Designing a minibinder for the RQC P-site tRNA stabilizing factor

The surface this binder covers on the RQC P-site tRNA stabilizing factor, from an unclassified Nitrospirota bacterium, includes a positively charged patch, a nonpolar helix face, a neighboring loop and a stretch near the C-terminus.

Target sequence: MRLDLFLKTARLVKRRVVAQSLCEAGRVLVNGREARSSREIRTGDRIAVHYAARTVDIEVLIVPERPGRMNSPDLYRVLSETRVSGGEEPWKRSPS

Starting binder, 63 residues: QNLIIFINKIGEGEKMVDYIAWVRFRGRNYRLFIYTFKTTSYKQLMIDIIEDLIEEIEEEEQQ

Computed backbone of the complex, before any changes:
Amino acid sequence: MRLDLFLKTARLVKRRVVAQSLCEAGRVLVNGREARSSREIRTGDRIAVHYAARTVDIEVLIVPERPGRMNSPDLYRVLSETRVSGGEEPWKRSPS
Amino acid sequence: QNLIIFINKIGEGEKMVDYIAWVRFRGRNYRLFIYTFKTTSYKQLMIDIIEDLIEEIEEEEQQ
């Protein structure tokens, strides 16, 4: 499965064109090296995705034969990720 | 009818933006990350958030 399709299938990006843009910008590393969007992904690969404000580092557990409705949380495990600084949930308030 | 979405920009690069969407729906809370182009319209951003929410709900219902 291509890297760009895997990123979309795993829901690490919403659109395949966004995955392609990340790869073109050198923001996706496979096993420590920048990877083209066409790179074949295999079980055991380490993928680091450098978003704008966060980085996620994963290990591939399952590479599905075809894209589609799959259990996305089962495709990889998170090795590390940048702490989110988006603040607290906006609806947490003192009870009245 | 209990759908609330709060969107916060948590970072941006040269051409891309990181958003976090806090969603409350039917008593459940969701935290969704959207990485997209700076030129993405608010309409498309909302569509992206709703699609991710639907997928989360479908995964919950199948367990």

The binder's helix lies against target Arg11, Lys14 and Arg15, while its three strands cover the target's Val17 to Leu22, Tyr51 to Arg54 and Val84 to Trp91. All structures and binding changes here come from a computer model's assessment of each interface, not from measurement. Each mutant is compared with the parent sequence, the best binder up to that point.

What happens when Glu12 to Arg, Tyr35 to Trp and Glu55 to Ser are combined? Glu12 grazes target Ala52, Tyr35 rests on target Val18, Leu22, Tyr51 and Ala52, and Glu55 forms a salt bridge with target Arg11. The combination is predicted to be damaging. The mutant has no reliable placement, so crowding by the larger ring and loss of the charge pair are only possible explanations.

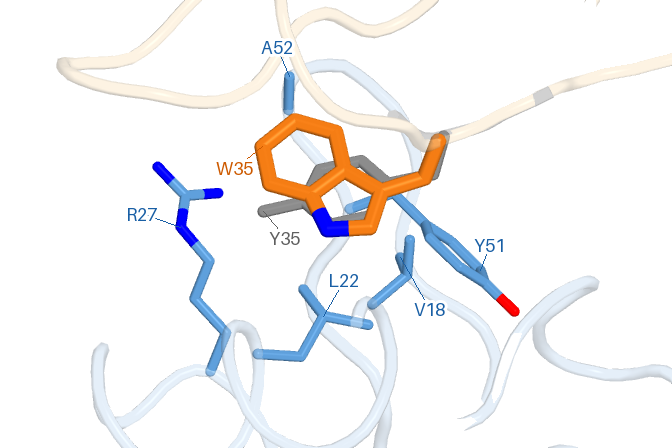
Tyr35 to Trp near target Val18, Leu22, Tyr51 and Ala52, with the old side chain gray, the new one orange and target residues blue. Throughout, dashed lines are the polar contacts of just the one model drawn; the description keeps to bonds found in a majority of the models.

How does Glu51 to Asp fare in the binder's helix, where the glutamate lies against target Lys14 and pairs with its charge? It is predicted to be tolerated, and the parent sequence stays. The shorter acid hardly reaches that lysine, but binder Thr36 and Thr40 gain hydrogen bonds to target Arg15, which may compensate.

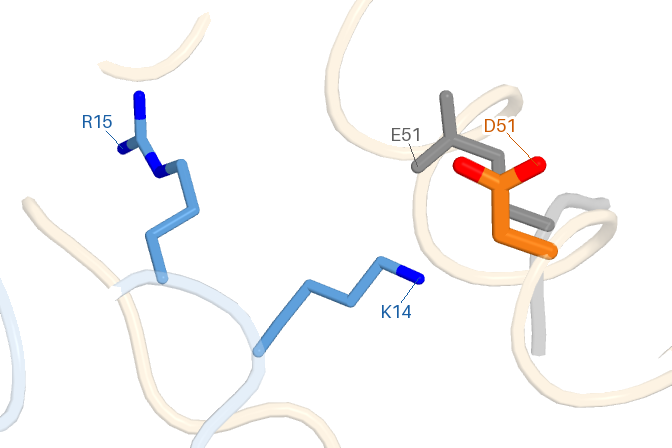
Glu51 to Asp beside target Lys14 and Arg15.

What follows from Ile4 to Lys, Glu12 to His and Asp18 to Thr? Ile4 and Glu12 brush target Trp91 and Ala52, respectively, while Asp18 hydrogen bonds to the target backbone at Ala52 and Ala53. The modelled interaction gets weaker, and no dependable pose emerges. Threonine may be a poor substitute for a carboxylate at this loop, though its effect cannot be separated from the others.

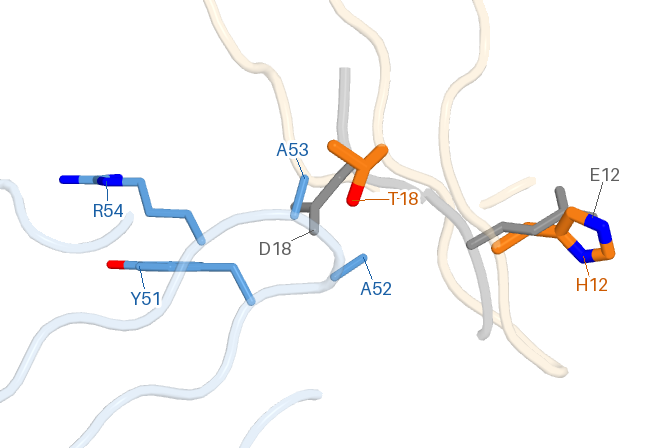
Asp18 to Thr and Glu12 to His near target Tyr51 through Arg54.

Does Ile4 to Leu matter, given the first strand's glancing contact here with target Trp91? Predicted binding is essentially unchanged, and the mutation is not kept. Leucine makes equally light contact, as suits an exchange between nonpolar residues of the same size.

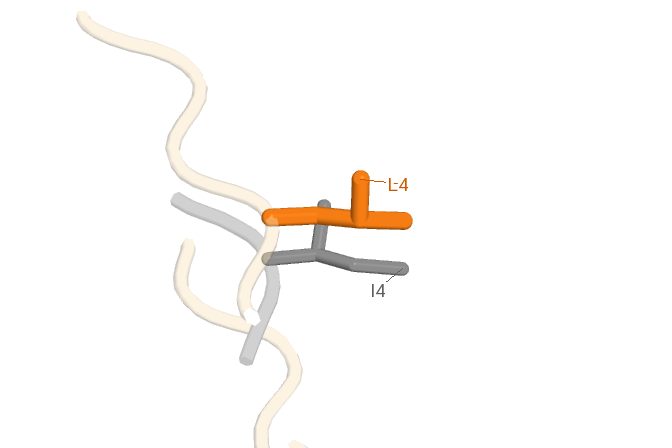
Ile4 to Leu, with no target residue near enough to draw.

What is the effect of Trp22 to Val, Tyr35 to Ile and Glu58 to Ala? Trp22 lies against target Glu89, Pro90 and Trp91, Tyr35 covers the patch around target Leu22, and Glu58 has no consistent partner. This mutant is predicted to destabilize the complex. Its contacts are uncertain, but small branched side chains probably cover less surface than the aromatic rings they replace.

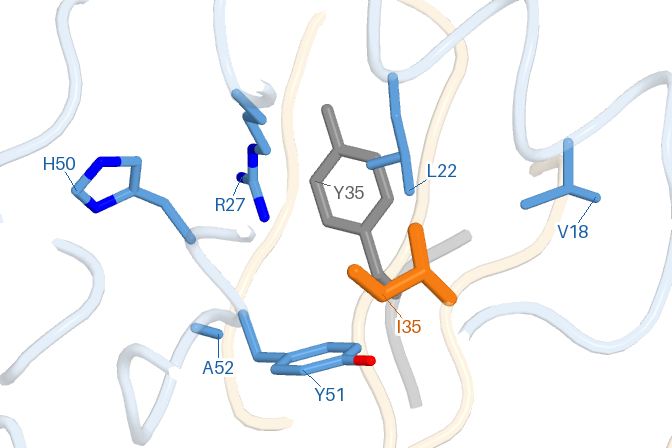
Tyr35 to Ile among target Val18, Leu22, Tyr51 and Ala52.

What does Asp48 to Val do in the binder's helix, where the aspartate touches target Lys14 and forms a salt bridge with target Arg15? It is predicted to boost binding greatly, and this mutant becomes the parent sequence. Valine still sits against target Lys14, now joined by binder Ile34, and binder Asp52 gains a salt bridge and a backbone hydrogen bond to target Arg11. Binder Glu51 lets go of the lysine, and Asp18 loses its packing against target Ala53. A likely explanation is that lysine's long hydrocarbon stem welcomes nonpolar neighbors, while an acid can still meet its charged tip.

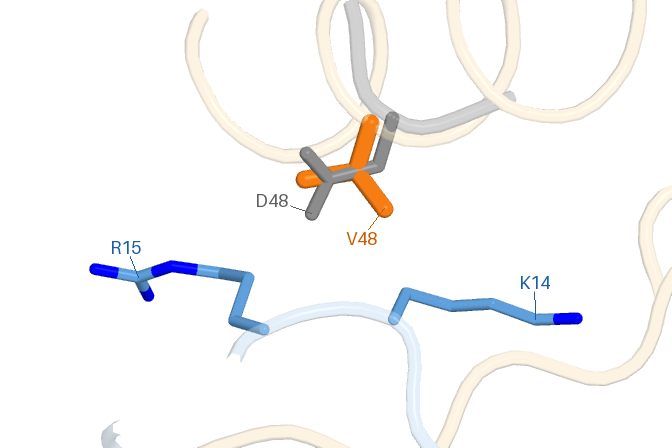
Asp48 to Val beside target Lys14 and Arg15.

How do Asn29 to His, Asp52 to Glu and Glu55 to Leu work together? Asn29 touches target Glu89 and hydrogen bonds to target Trp91, Asp52 pairs with target Arg11 and Lys14, and Glu55 pairs with the same arginine. They are predicted to diminish binding. His29 keeps only packing against the tryptophan, Glu52 retains the salt bridges without the backbone hydrogen bond, and Leu55 touches the arginine with no charge to offer. Binder Ile34 also leaves the lysine. These losses seem to outweigh new contacts from Phe37 to target Val17 and from Glu59 to target Pro73.

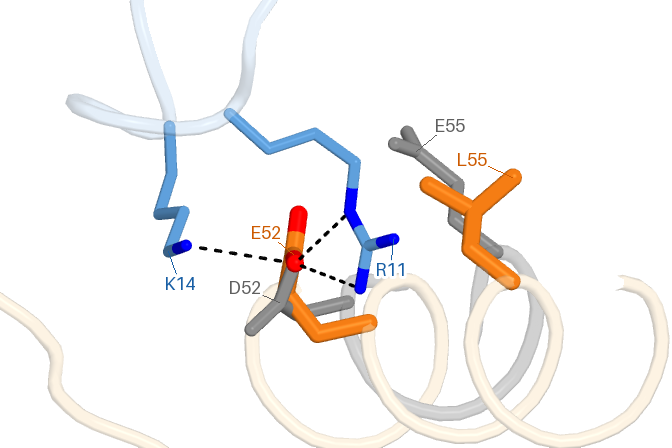
Asp52 to Glu and Glu55 to Leu near target Arg11 and Lys14.

What about Gln44 to Glu, at a helix position with no lasting target contact? The mutation is predicted to be advantageous and is carried forward. Both Glu44 and binder Glu51 now form salt bridges with target Arg15. Adding a charge with little change in shape plausibly replaces the partner this arginine had in Asp48.

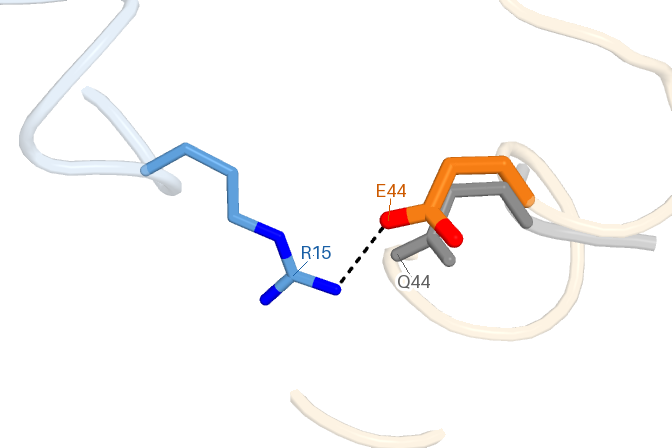
Gln44 to Glu beside target Arg15.

How does the complex respond to Thr36 to Asn, where the third strand only skims target Val18? The modelled interaction gets much weaker, with no trustworthy pose. So faint a contact does not explain this. Threonine favors strands more than asparagine does, so it may help hold binder Tyr35 and Phe37 in place.

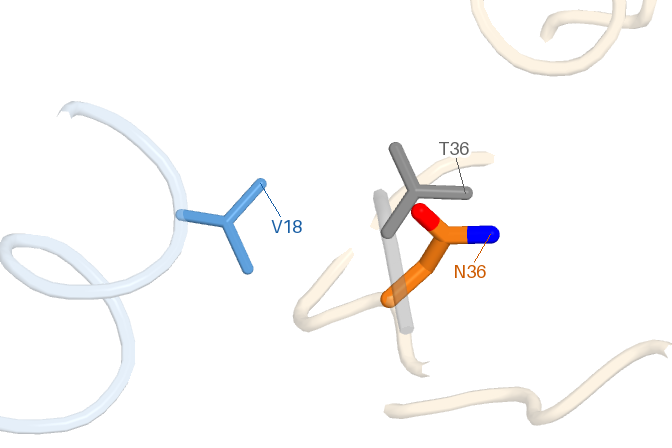
Thr36 to Asn near target Val18.

What comes of Gly11 to Ile, where the first strand passes lightly over target Ala52 and Ala53? It is predicted to be severely damaging, and the binder cannot be placed with confidence. There may be no room for a bulky side chain, or the backbone may need a shape that glycine adopts more easily.

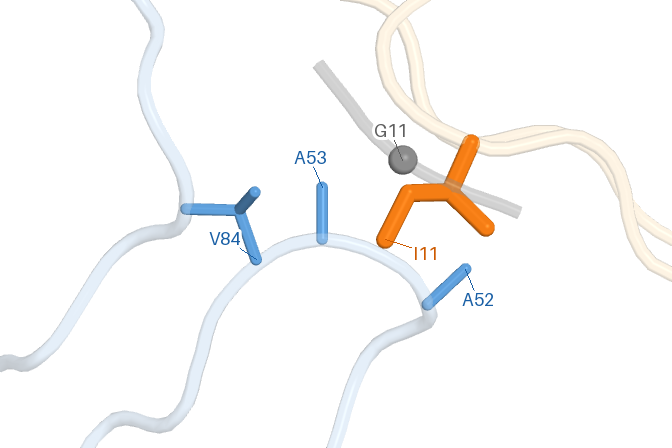
Gly11 to Ile near target Ala52, Ala53 and Val84.

What happens with Val48 to Ala, now that the valine contacts both Lys14 and Arg15 of the target? The mutation is predicted to diminish binding sharply, leaving no reliable contacts to inspect. Alanine is also uncharged, so valine's benefit probably depends on its nonpolar bulk as well as any relief from removing the original acid.

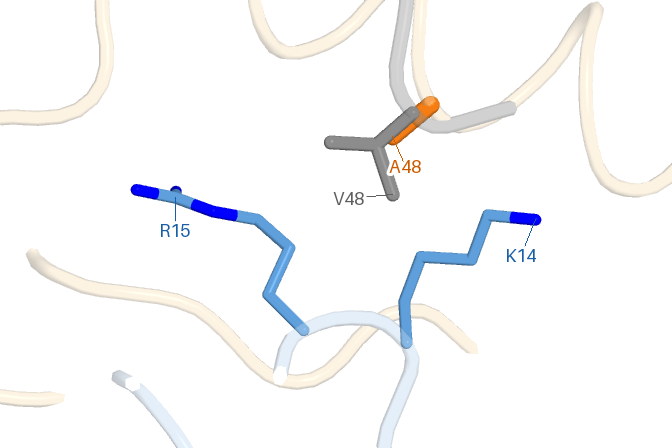
Val48 to Ala beside target Lys14 and Arg15.

How does a mutant with Ile10 to Trp, Val48 to Trp and Glu59 to Asn compare? Ile10 touches target Val84, and Val48 touches target Lys14 and Arg15. Glu59 pairs with target Arg11, lies against target Asn71 and hydrogen bonds to target Ser72. The set is predicted to destabilize the complex greatly, and its arrangement is unresolved. Either tryptophan could be too large, and asparagine gives up charge and reach, but no single cause is isolated.

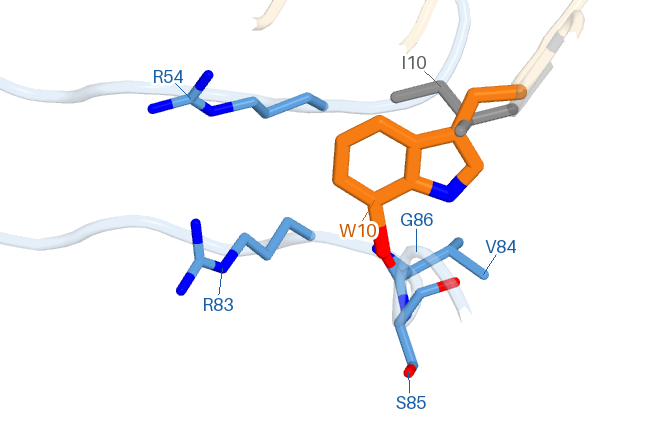
Ile10 to Trp near target Arg54 and Arg83 through Gly86.

What does Asp52 to Ser change, given the aspartate's salt bridges with target Arg11 and Lys14? The modelled interaction gets weaker. Serine merely brushes the lysine, and packing is lost between binder Ile34, Val48 and Glu56 and target Lys14, Arg15 and Arg11, respectively. The aspartate appears to anchor the helix across the whole basic patch.

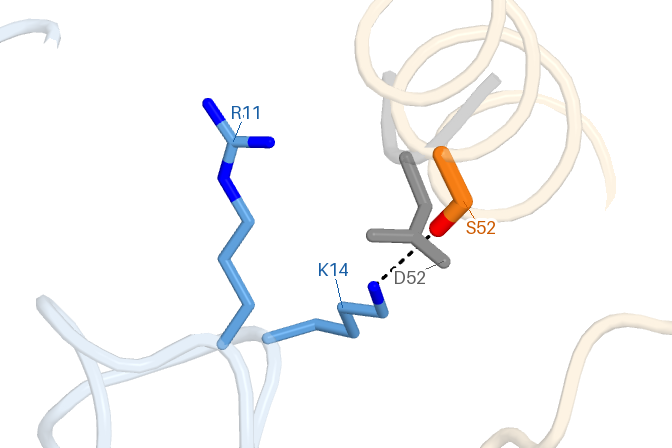
Asp52 to Ser near target Arg11 and Lys14.

What results from Asp18 to Glu, Trp22 to Phe and Glu55 to Asp? Asp18 bonds to the backbone of target Ala52 and Ala53, Trp22 covers target Glu89 through Trp91, and Glu55 pairs with target Arg11. Together they are predicted to stabilize the complex, and all three enter the parent sequence. Glu18 keeps the backbone bonds, adds another plus a salt bridge to target Arg54, and lies against target Tyr51. Phe22 holds the old contacts and adds target Glu88, whereas Asp55 touches target Arg11 without a salt bridge. Binder Ile4 settles against target Trp91 and Ile10 against target Ala53 and Arg54, though Val48 leaves target Arg15. The longer reach of Glu18 is a plausible source of the gain, but it is not tested alone.

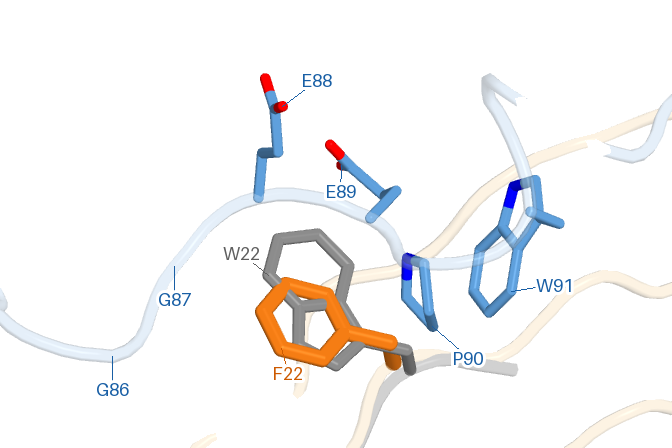
Trp22 to Phe alongside target Gly86 through Trp91.

How does Asp52 to Val turn out, with the aspartate still spanning target Arg11 and Lys14? It is predicted to be highly damaging, and no credible pose is found. Like serine, valine cannot form salt bridges, and it may do further harm by placing branched, nonpolar bulk near the charged tips.

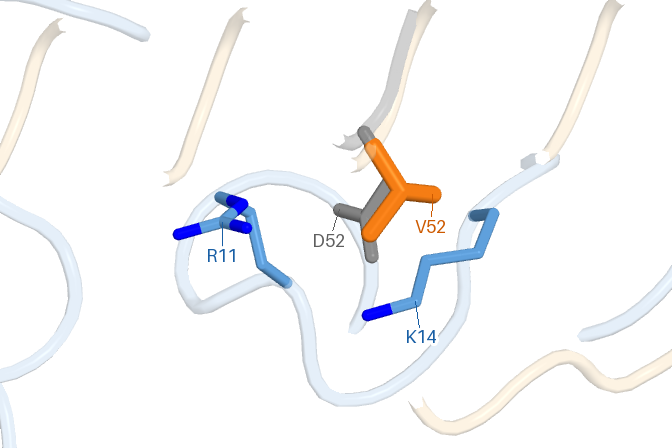
Asp52 to Val, overlaid on the parent's pose, near target Arg11 and Lys14.

Does Ile47 to Leu make a difference, where the helix just grazes target Arg15? The exchange is predicted to be tolerated without benefit and is not adopted. Leucine's contact is just as marginal, suggesting that this position contributes little directly.

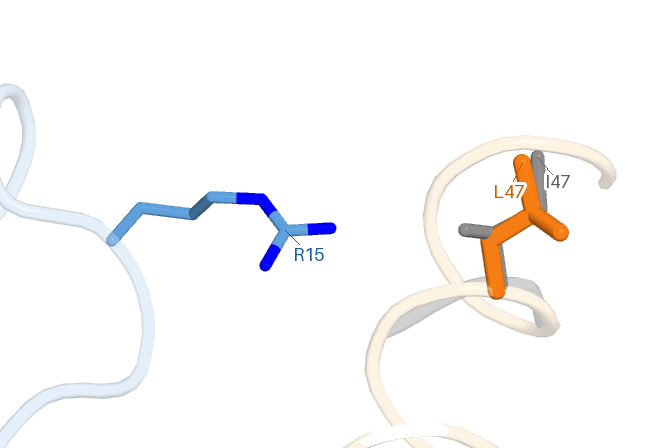
Ile47 to Leu near target Arg15.

What do Phe33 to Tyr, Tyr35 to Thr and Phe37 to Asp do to the third strand's interface? Phe33 rests on target Arg54 and Val84, Tyr35 on target Val18, Leu22, Tyr51 and Ala52, and Phe37 on target Val17, Val18 and Ser21. The modelled interaction gets far weaker, with no clear placement. Removing two rings and bringing a charge to a nonpolar surface probably spoils the packing, though each mutation's share is unknown.

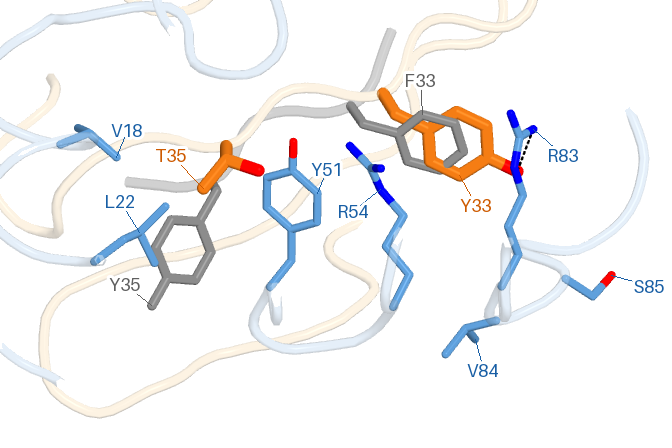
Tyr35 to Thr and Phe33 to Tyr near target Val18, Leu22, Tyr51, Arg54 and Val84.

The best design carries Asp18 to Glu, Trp22 to Phe, Gln44 to Glu, Asp48 to Val and Glu55 to Asp. Its interface is modelled with confidence, and its predicted binding is far better than that of the starting binder.

Final sequence: QNLIIFINKIGEGEKMVEYIAFVRFRGRNYRLFIYTFKTTSYKELMIVIIEDLIDEIEEEEQQ

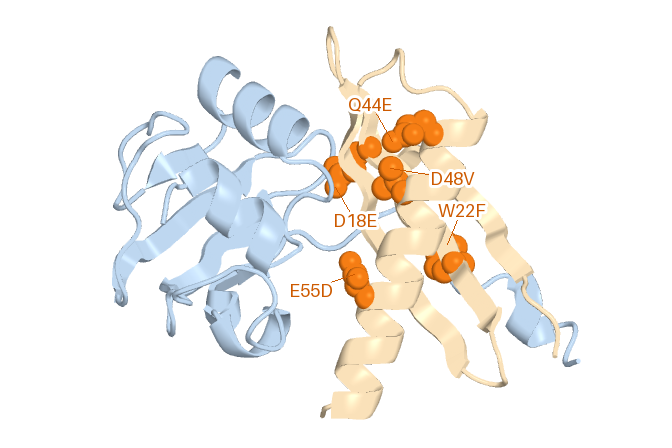
The whole final complex, with the target pale blue, the binder pale orange and side chains that differ from the start as orange spheres.

Against the target's basic patch, the predictions favor an acidic helix with a medium-sized nonpolar residue set into it. Binder Val48 lies along target Lys14, Asp52 bridges that lysine and target Arg11, Glu44 and Glu51 meet target Arg15, and Glu56 and Glu59 add charge pairs with target Arg11. Single mutations give the clearest support to Val48, Asp52 and Glu44.

On the strands, the favored design has aromatic rings at binder positions 33, 35 and 37 over the largely nonpolar surface, another at 22 against target Pro90 and Trp91, and a glutamate at 18 reaching the target's loop backbone and Arg54. These preferences rest on combined mutations and are less certain. The predictions argue for keeping binder Gly11 and Thr36 despite their faint contacts, and against shrinking Val48, removing the charge at 52 or, more tentatively, introducing tryptophan at 10 and 48 or trading the aromatic rings for small side chains.